User: The target is a bacterial DUF5615 domain-containing protein: MHRLRPCRHRTRHTGNDFRRRFVRFLVDRCAGRRLAESLRGSGHDVVEARTLGPDPGDRALLELAQSADRILITIDTDFGELIHLHDVPHAGLVRLPDVPAAQRIALMLGVIERHGDALDERAVVTIRGGRLRISRPPGR

The starting minibinder is: QSPEEEALKELMKNPEKMREFIKAAIEEGEEEKMFELFKKAAKEEGKEEAIEEFERILKELKSQ

The predicted pose of the binder on its target:
């Protein structure tokens, strides 16, 4: 008698047509509180390293991010050495240049917008010297 | 084109991102420097309307 349309609730049009990504981040102390706030406002899950107690050092921070499956955002160059020379496991890294917070925010939002697939792959994304580079950990 | 230049161009097209950029600049006392940076990029792109929009948002946020 009544038309039953429950299986046609409409996931087709309520899908994420906006291509929004949900990413889990760990934001390093020097990358800034305002960046973390902006990422939260965009719907991402963000932990600020400053809220986790005293600075544990770069290796420990990278391992913590990895164990929590969070992409680490930093301006520090030392993480690249840990990953590439010392093979420290990680869940992705974005290294931003040491620029004013407004520019760091614009850059990071741009990485999410244009390189979300690299973030999904847990790549290392580096912005340095006016260039963006994406690298993946070596395969086994 | 550098990631920095691409990011500034993106602001010209996205008022929500422009507002976040300006808020961060004000909080750090860098709003004049960031405005000059944005103006240069907008002039290179022929986007004078974006300069006016930036300035409007900047004045609005500083008046709060």
């Amino acid at each position: 008698m009544h038309r039953l349309r429950p299986c046609r609730h409409r996931t087709r049009h309520t899908g994420n047509d906006f291509r929004r990504r949900f990413v889990r981040f760990l934001v390093d102390r020097c990358a800034g509180r305002r960046l973390a706030e902006s990422l939260r406002g965009s719907g991402h899950d963000v932990v600020e390293a400053r809220t986790l107690g005293p600075d544990p050092g770069d290796r420990a921070l990278l391992e913590l991010a990895q164990s929590a499956d969070r992409i680490l955002i930093t301006i520090d160059t030392d993480f690249g050495e840990l990953i590439h020379l010392h093979d420290v496991p990680h869940a992705g890294l974005v290294r931003l240049p040491d620029v004013p917070a407004a520019q760091r925010i614009a850059l990071m939002l741009g990485v999410i917008e244009r390189h979300g697939d690299a973030l999904d792959e847990r790549a290392v994304v580096t912005i340095r010297g006016g260039r963006l580079r994406i690298s993946r950990p070596p395969g086994r | 084109q550098s990631p920095e230049e691409e990011a500034l161009k993106e602001l010209m097209k996205n008022p929500e991102k422009m507002r976040e950029f300006i808020k961060a600049a004000i909080e750090e006392g860098e709003e004049e420097k960031m405005f000059e940076l944005f103006k240069k990029a907008a002039k290179e792109e022929g986007k004078e309307e974006a300069i006016e929009e930036f300035e409007r948002i900047l004045k609005e946020l500083k008046s709060q």

Every structure and effect on binding described here comes from computation, not experiment.

For the first step, is A24Y bad news for binding?

Model: Yes, predicted binding suffers badly. A24, in the binder's second helix, rests against target A102, and with tyrosine there the binder cannot be placed reliably. The ring probably needs more room than this spot offers. The starting design remains the parent sequence.

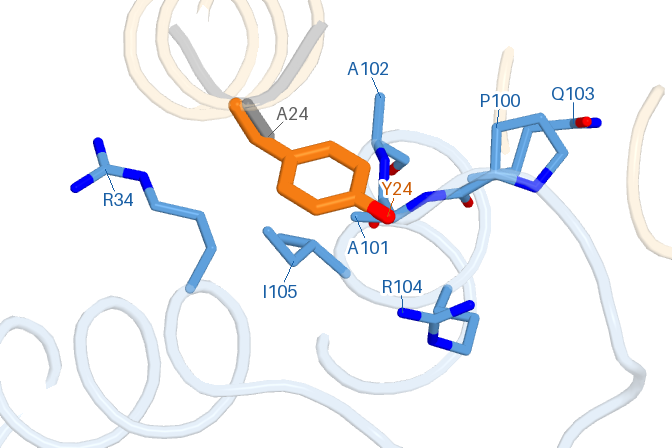
A24Y overlaid on the earlier pose, with the old side chain gray, the new one orange, and target residues, including A101, A102 and Q103, blue. Only one of the repeated predictions is pictured each time, with dashes for its possible hydrogen bonds; the text goes by what most predictions agree on, which may be fewer bonds.

User: Is binding lower or higher after E4D, E6R and L11F together?

Model: Much lower in the prediction, so they are dropped. In the first helix, E4 lies against target L107, while E6 and L11 graze target R114 and A106. The variant has no dependable binding mode. R6 might repel target R114, but no single substitution can be blamed.

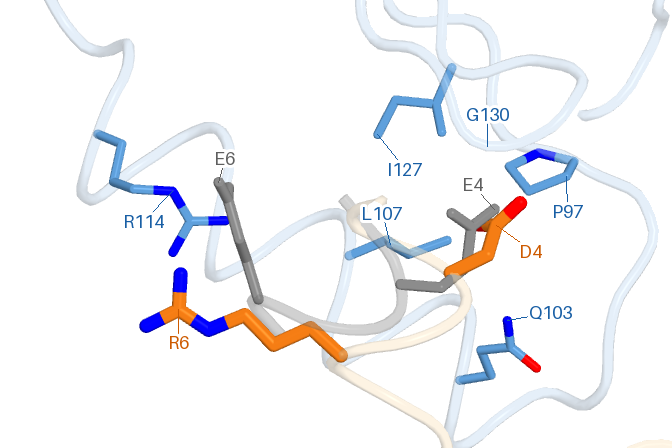
E4D and E6R, with target Q103, L107 and R114.

User: Would K17Q hurt how this binder sticks to the target?

Model: No, it is predicted to help, and it enters the parent sequence. This second-helix position keeps its contact with target L109 but loses a salt bridge to target E113. Binder F21 and M34 also lose contact with target Q103 and P100, respectively. These losses don't explain the gain.

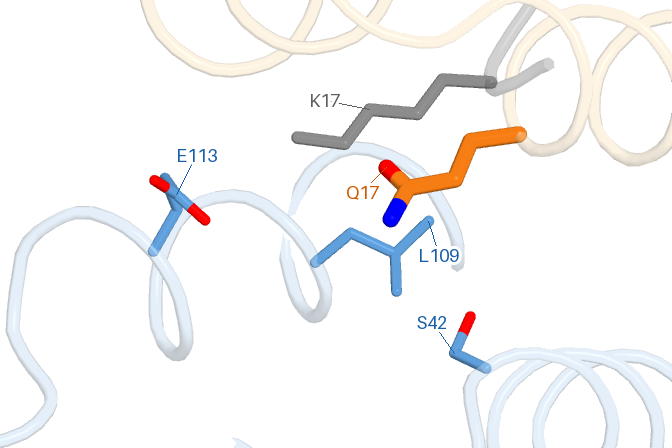
K17Q, with target S42, L109 and E113.

User: Relative to the parent sequence, would M34Y be expected to raise or lower binding?

Model: Lower it sharply, by the prediction, so M34 stays. From the third helix, methionine meets target A102 and Q103, whereas tyrosine leaves the complex uncertain. A rigid ring may not fit where a flexible chain does.

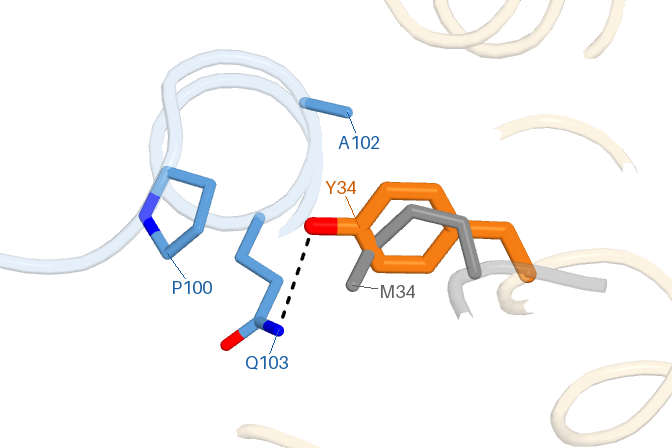
M34Y, with target P100, A102 and Q103.

User: Hypothetically, would E4H make binding worse or better?

Model: Neither, as modelled. Histidine leans on target L107 just as glutamate does, suggesting that the negative charge is dispensable here. The parent sequence keeps E4.

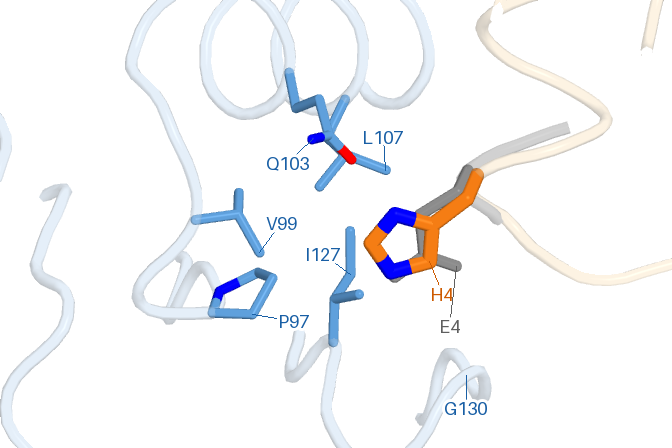
E4H, with target Q103, L107 and I127.

User: Is A25G bad news for binding?

Model: Yes, computed binding falls steeply, and A25 stays. It only brushes target A102, yet with glycine no convincing complex emerges. Glycine's flexibility may destabilize the second helix, which carries several interface residues.

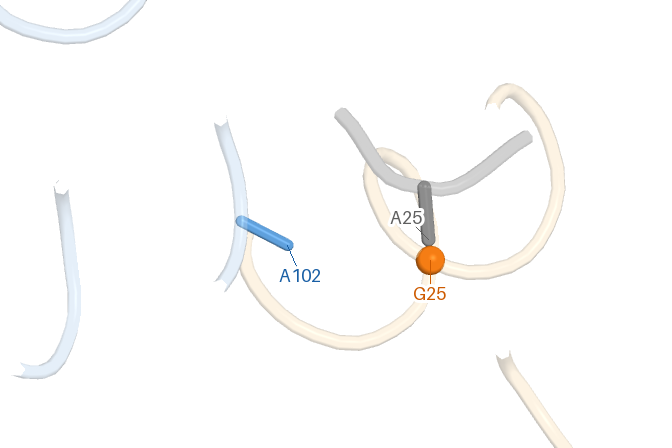
A25G, with target A102.

User: Is binding lower or higher after S2H, E6Y and A7L?

Model: Predicted binding is far lower, so none is kept. In the parent sequence, S2 touches target G130, E6 forms a salt bridge with target R114, and A7 nestles against target A106 and L107. The variant's placement is unresolved. Crowding by leucine or loss of the bridge could be responsible, but this step doesn't separate them.

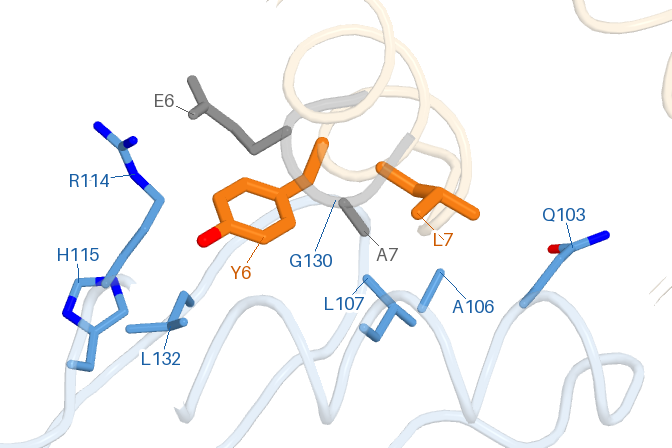
A7L and E6Y, with target A106, L107 and R114.

User: Would A24W, A25W and E28M hurt how the binder sticks?

Model: Yes, they are predicted to hurt greatly and are discarded. Both alanines sit by target A102, while binder E28 contacts target A101 and hydrogen-bonds to its backbone. The variant finds no reliable fit. Two tryptophans plausibly overfill the space, echoing A24Y, though replacing E28 may also matter.

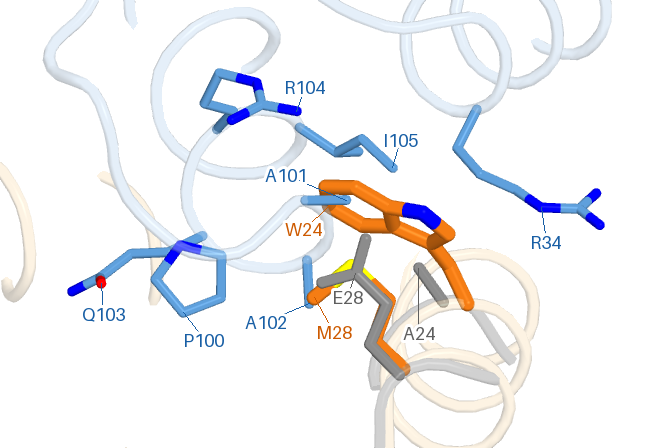
A24W and E28M overlaid on the earlier pose, with target R34, A101 and A102.

User: Would E10D be expected to raise or lower binding relative to the parent sequence?

Model: It is expected to raise it substantially, and D10 is carried forward. In the first helix, E10 forms a salt bridge with target R114 but also presses against the negatively charged target E113. Aspartate, one carbon shorter, keeps the bridge without that close approach, so it probably preserves the attraction while easing the repulsion.

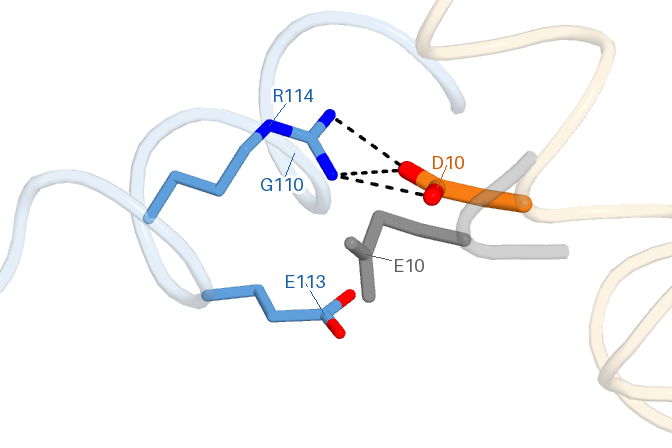
E10D, with target G110, E113 and R114.

User: Would M34Q make this binder worse or better?

Model: Worse, according to the prediction, so methionine remains. M34 now lies against target P100, A102 and Q103, while glutamine only skims P100 and Q103. Although similar in length, the polar amide seems a poor replacement for methionine's hydrophobic tip.

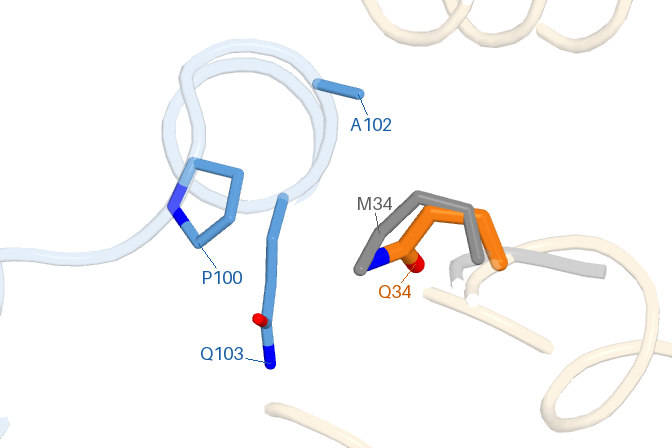
M34Q, with target P100, A102 and Q103.

User: Are E4M, E20L and E30D together bad news?

Model: No, good news: predicted binding rises, and all three join the parent sequence. M4 keeps target L107 and adds Q103. L20 reaches target S38, where E20 had no lasting partner, and D30 loosens the contact with target P100.

Elsewhere, binder E27 and E28 settle against target R34, though E27 also nears the like-charged target E37. Binder S2 and A7 lose target G130 and L107, respectively, and E28 loses its hydrogen bond to the target backbone. Added hydrophobic contact may drive the gain, but the credit belongs to the set.

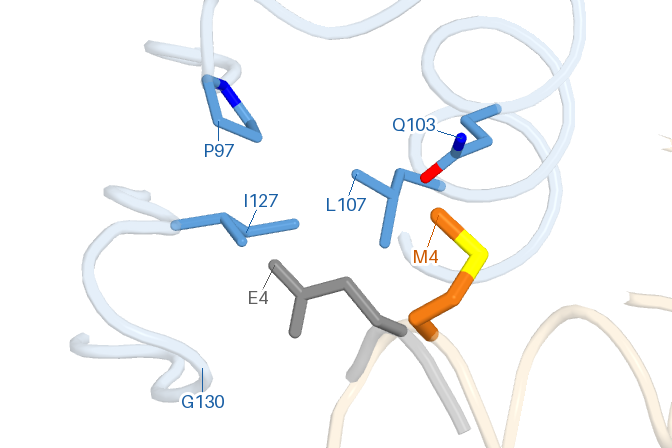
E4M, with target Q103, L107 and I127.

User: Is binding lower or higher after F21D, A24V and E28Y?

Model: Far lower, as computed, so the parent sequence stands. Binder F21 covers target A102 and A106, A24 meets target A102, and E28 forms a salt bridge with target R34. With all three second-helix residues changed, no trustworthy arrangement appears, and this step alone cannot assign the blame.

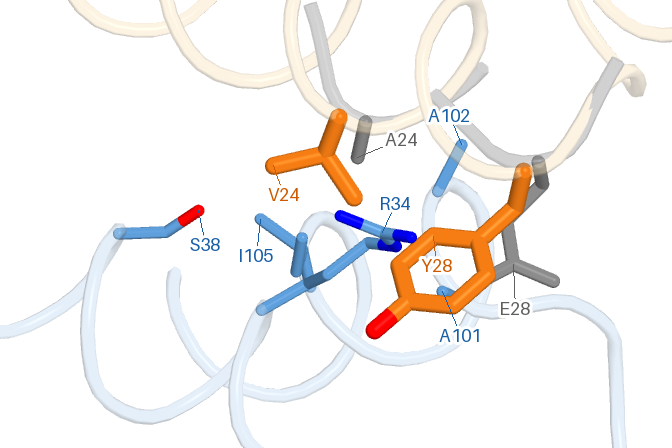
E28Y and A24V overlaid on the earlier pose, with target R34, A101 and A102.

User: Would F21Y hurt how the binder sticks?

Model: No, no real effect is predicted, and F21 stays. Tyrosine covers the same target A102 and A106, although binder L37 loses touch with target Q103. The shared aromatic ring appears to do the work, with the hydroxyl adding little.

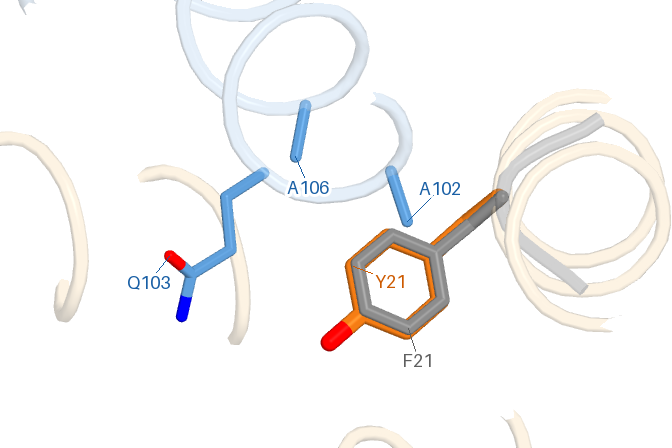
F21Y, with target A102, Q103 and A106.

User: Would E28Y alone be expected to raise or lower binding?

Model: Lower it, by a wide predicted margin, so it is not kept. E28 touches target A101 and pairs with target R34. With tyrosine the binder shifts: Y28 lies against target P97, L107, I127 and G130, and hydrogen-bonds to the backbone of G129 and G130. Binder E27 also leaves target R34. The new contacts reflect a displaced binder, suggesting that glutamate helps hold the original orientation.

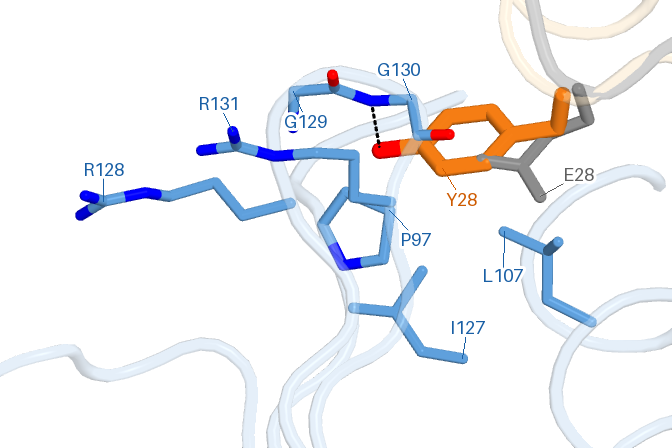
E28Y with the old binder overlaid on the new pose, showing target P97, L107, I127, G129 and G130.

User: Hypothetically, would F21D alone make binding worse or better?

Model: Much worse in the model, so F21 is retained. Without its ring over target A102 and A106, the binder has no well-defined position. Aspartate probably leaves a gap and puts a charge against a nonpolar patch.

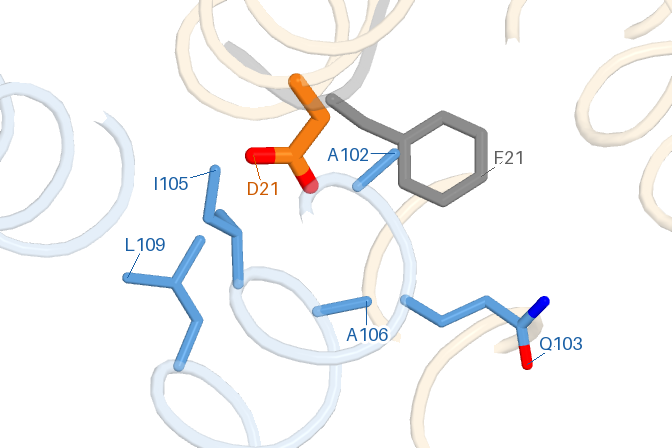
F21D overlaid on the earlier pose, with target A102, I105 and A106.

User: Are E6T, F21L and E28W bad news for binding?

Model: Yes, modelled binding suffers heavily, and none is adopted. In the parent sequence, E6 contacts target R114, F21 target A102 and A106, and E28 target R34 and A101. The variant cannot be positioned with confidence. E28W resembles the damaging E28Y, so this step doesn't show whether leucine alone could replace F21.

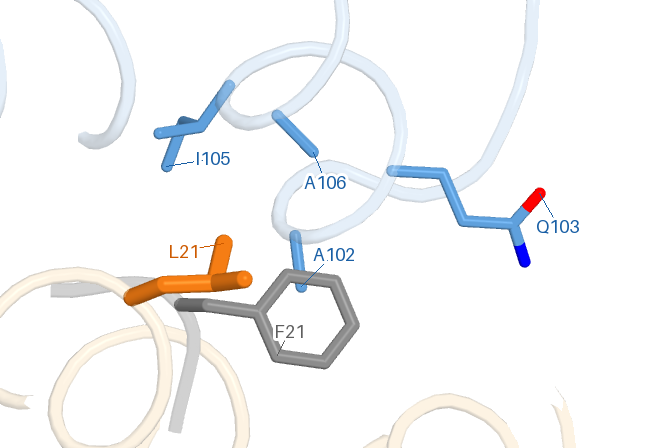
F21L, with target A102, Q103, I105 and A106.

User: Is binding lower or higher after D10L?

Model: Lower, the prediction says, so D10 stays. Leucine touches target L109 and E113 but gives up the salt bridge to target R114, and binder E28 loses its bridge to target R34. Binder Q17 gains a hydrogen bond to target S42 and A24 a contact with target A101, apparently too little to replace the charge pairs.

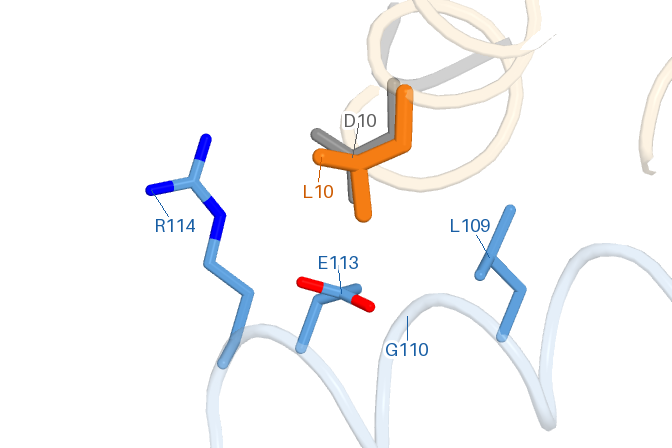
D10L, with target L109, E113 and R114.

User: Would L20Y hurt how the binder sticks?

Model: No, predicted binding is about the same, and L20 remains. Tyrosine extends the contact from target S38 to E37 and G41. Binder Q17 gains hydrogen bonds to target S42 and the S38 backbone, and A7 regains target L107. However, E28 loses its salt bridge to target R34, so gains and losses may cancel.

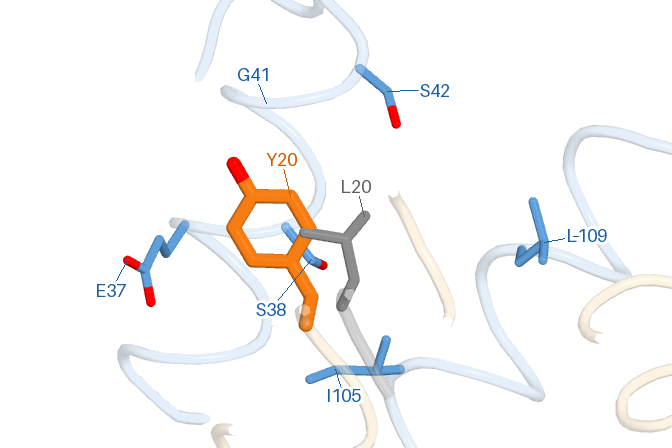
L20Y, with target E37, S38, G41 and S42.

User: Would E6R, E27D and D30F be expected to raise or lower binding?

Model: They are expected to lower it severely and are left out. Binder E6 lies against target R114, E27 forms a salt bridge with target R34, and D30 grazes target P100. No credible complex is found for the variant. Repulsion at position 6, shorter reach at 27 or bulk at 30 could each contribute.

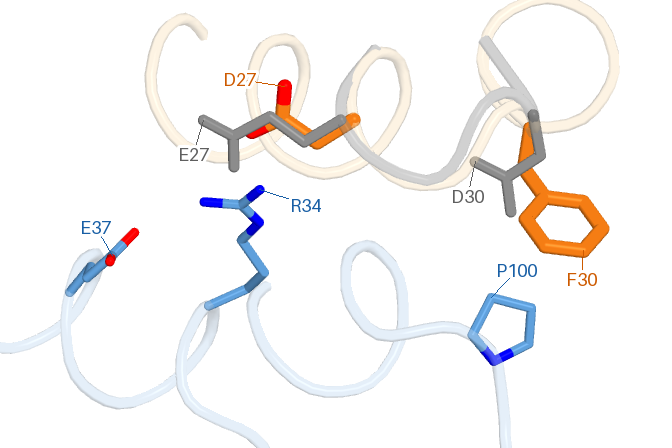
E27D and D30F, with target R34, E37 and P100.

User: Which design comes out best overall?

Model: The one carrying E4M, E10D, K17Q, E20L and E30D. Its predicted binding is far better than the starting design's, and its interface is modelled with confidence: QSPMEEALKDLMKNPEQMRLFIKAAIEEGDEEKMFELFKKAAKEEGKEEAIEEFERILKELKSQ

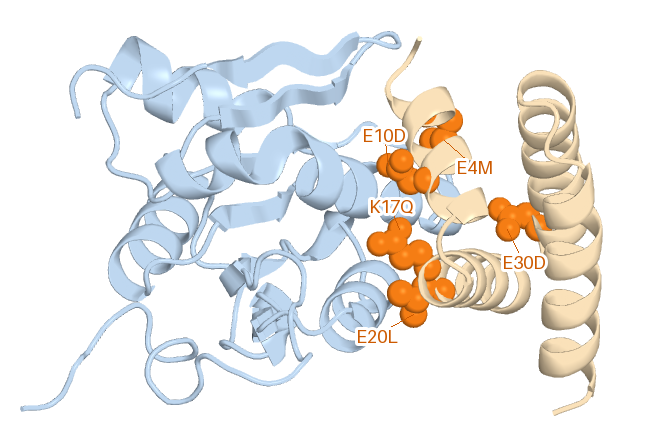
The final complex, with the target pale blue, the binder pale orange, and side chains that differ from the start as orange spheres.

User: What does this target want from a binder?

Model: The predictions favor a close, nonpolar fit around target A102 and A106. On the binder, that means an aromatic ring at 21, either phenylalanine or tyrosine, alanines at 24 and 25, and a flexible methionine at 34.

Around that patch, they favor acidic residues facing the target's arginines: a short aspartate at 10, which reaches target R114 while avoiding E113, and glutamate at 28, which joins binder E27 at target R34. Glutamine is preferred to lysine at 17. M4, L20 and D30 are favored as a group, and position 20 also tolerates tyrosine. Binder P3 sits against target I127 and G130 through L132, though its importance is untested.

The predictions argue against tyrosine at binder positions 24, 28 or 34, glycine at 25, aspartate at 21, glutamine at 34 and leucine at 10. Extra contacts do not appear to pay when they cost a salt bridge or displace the binder.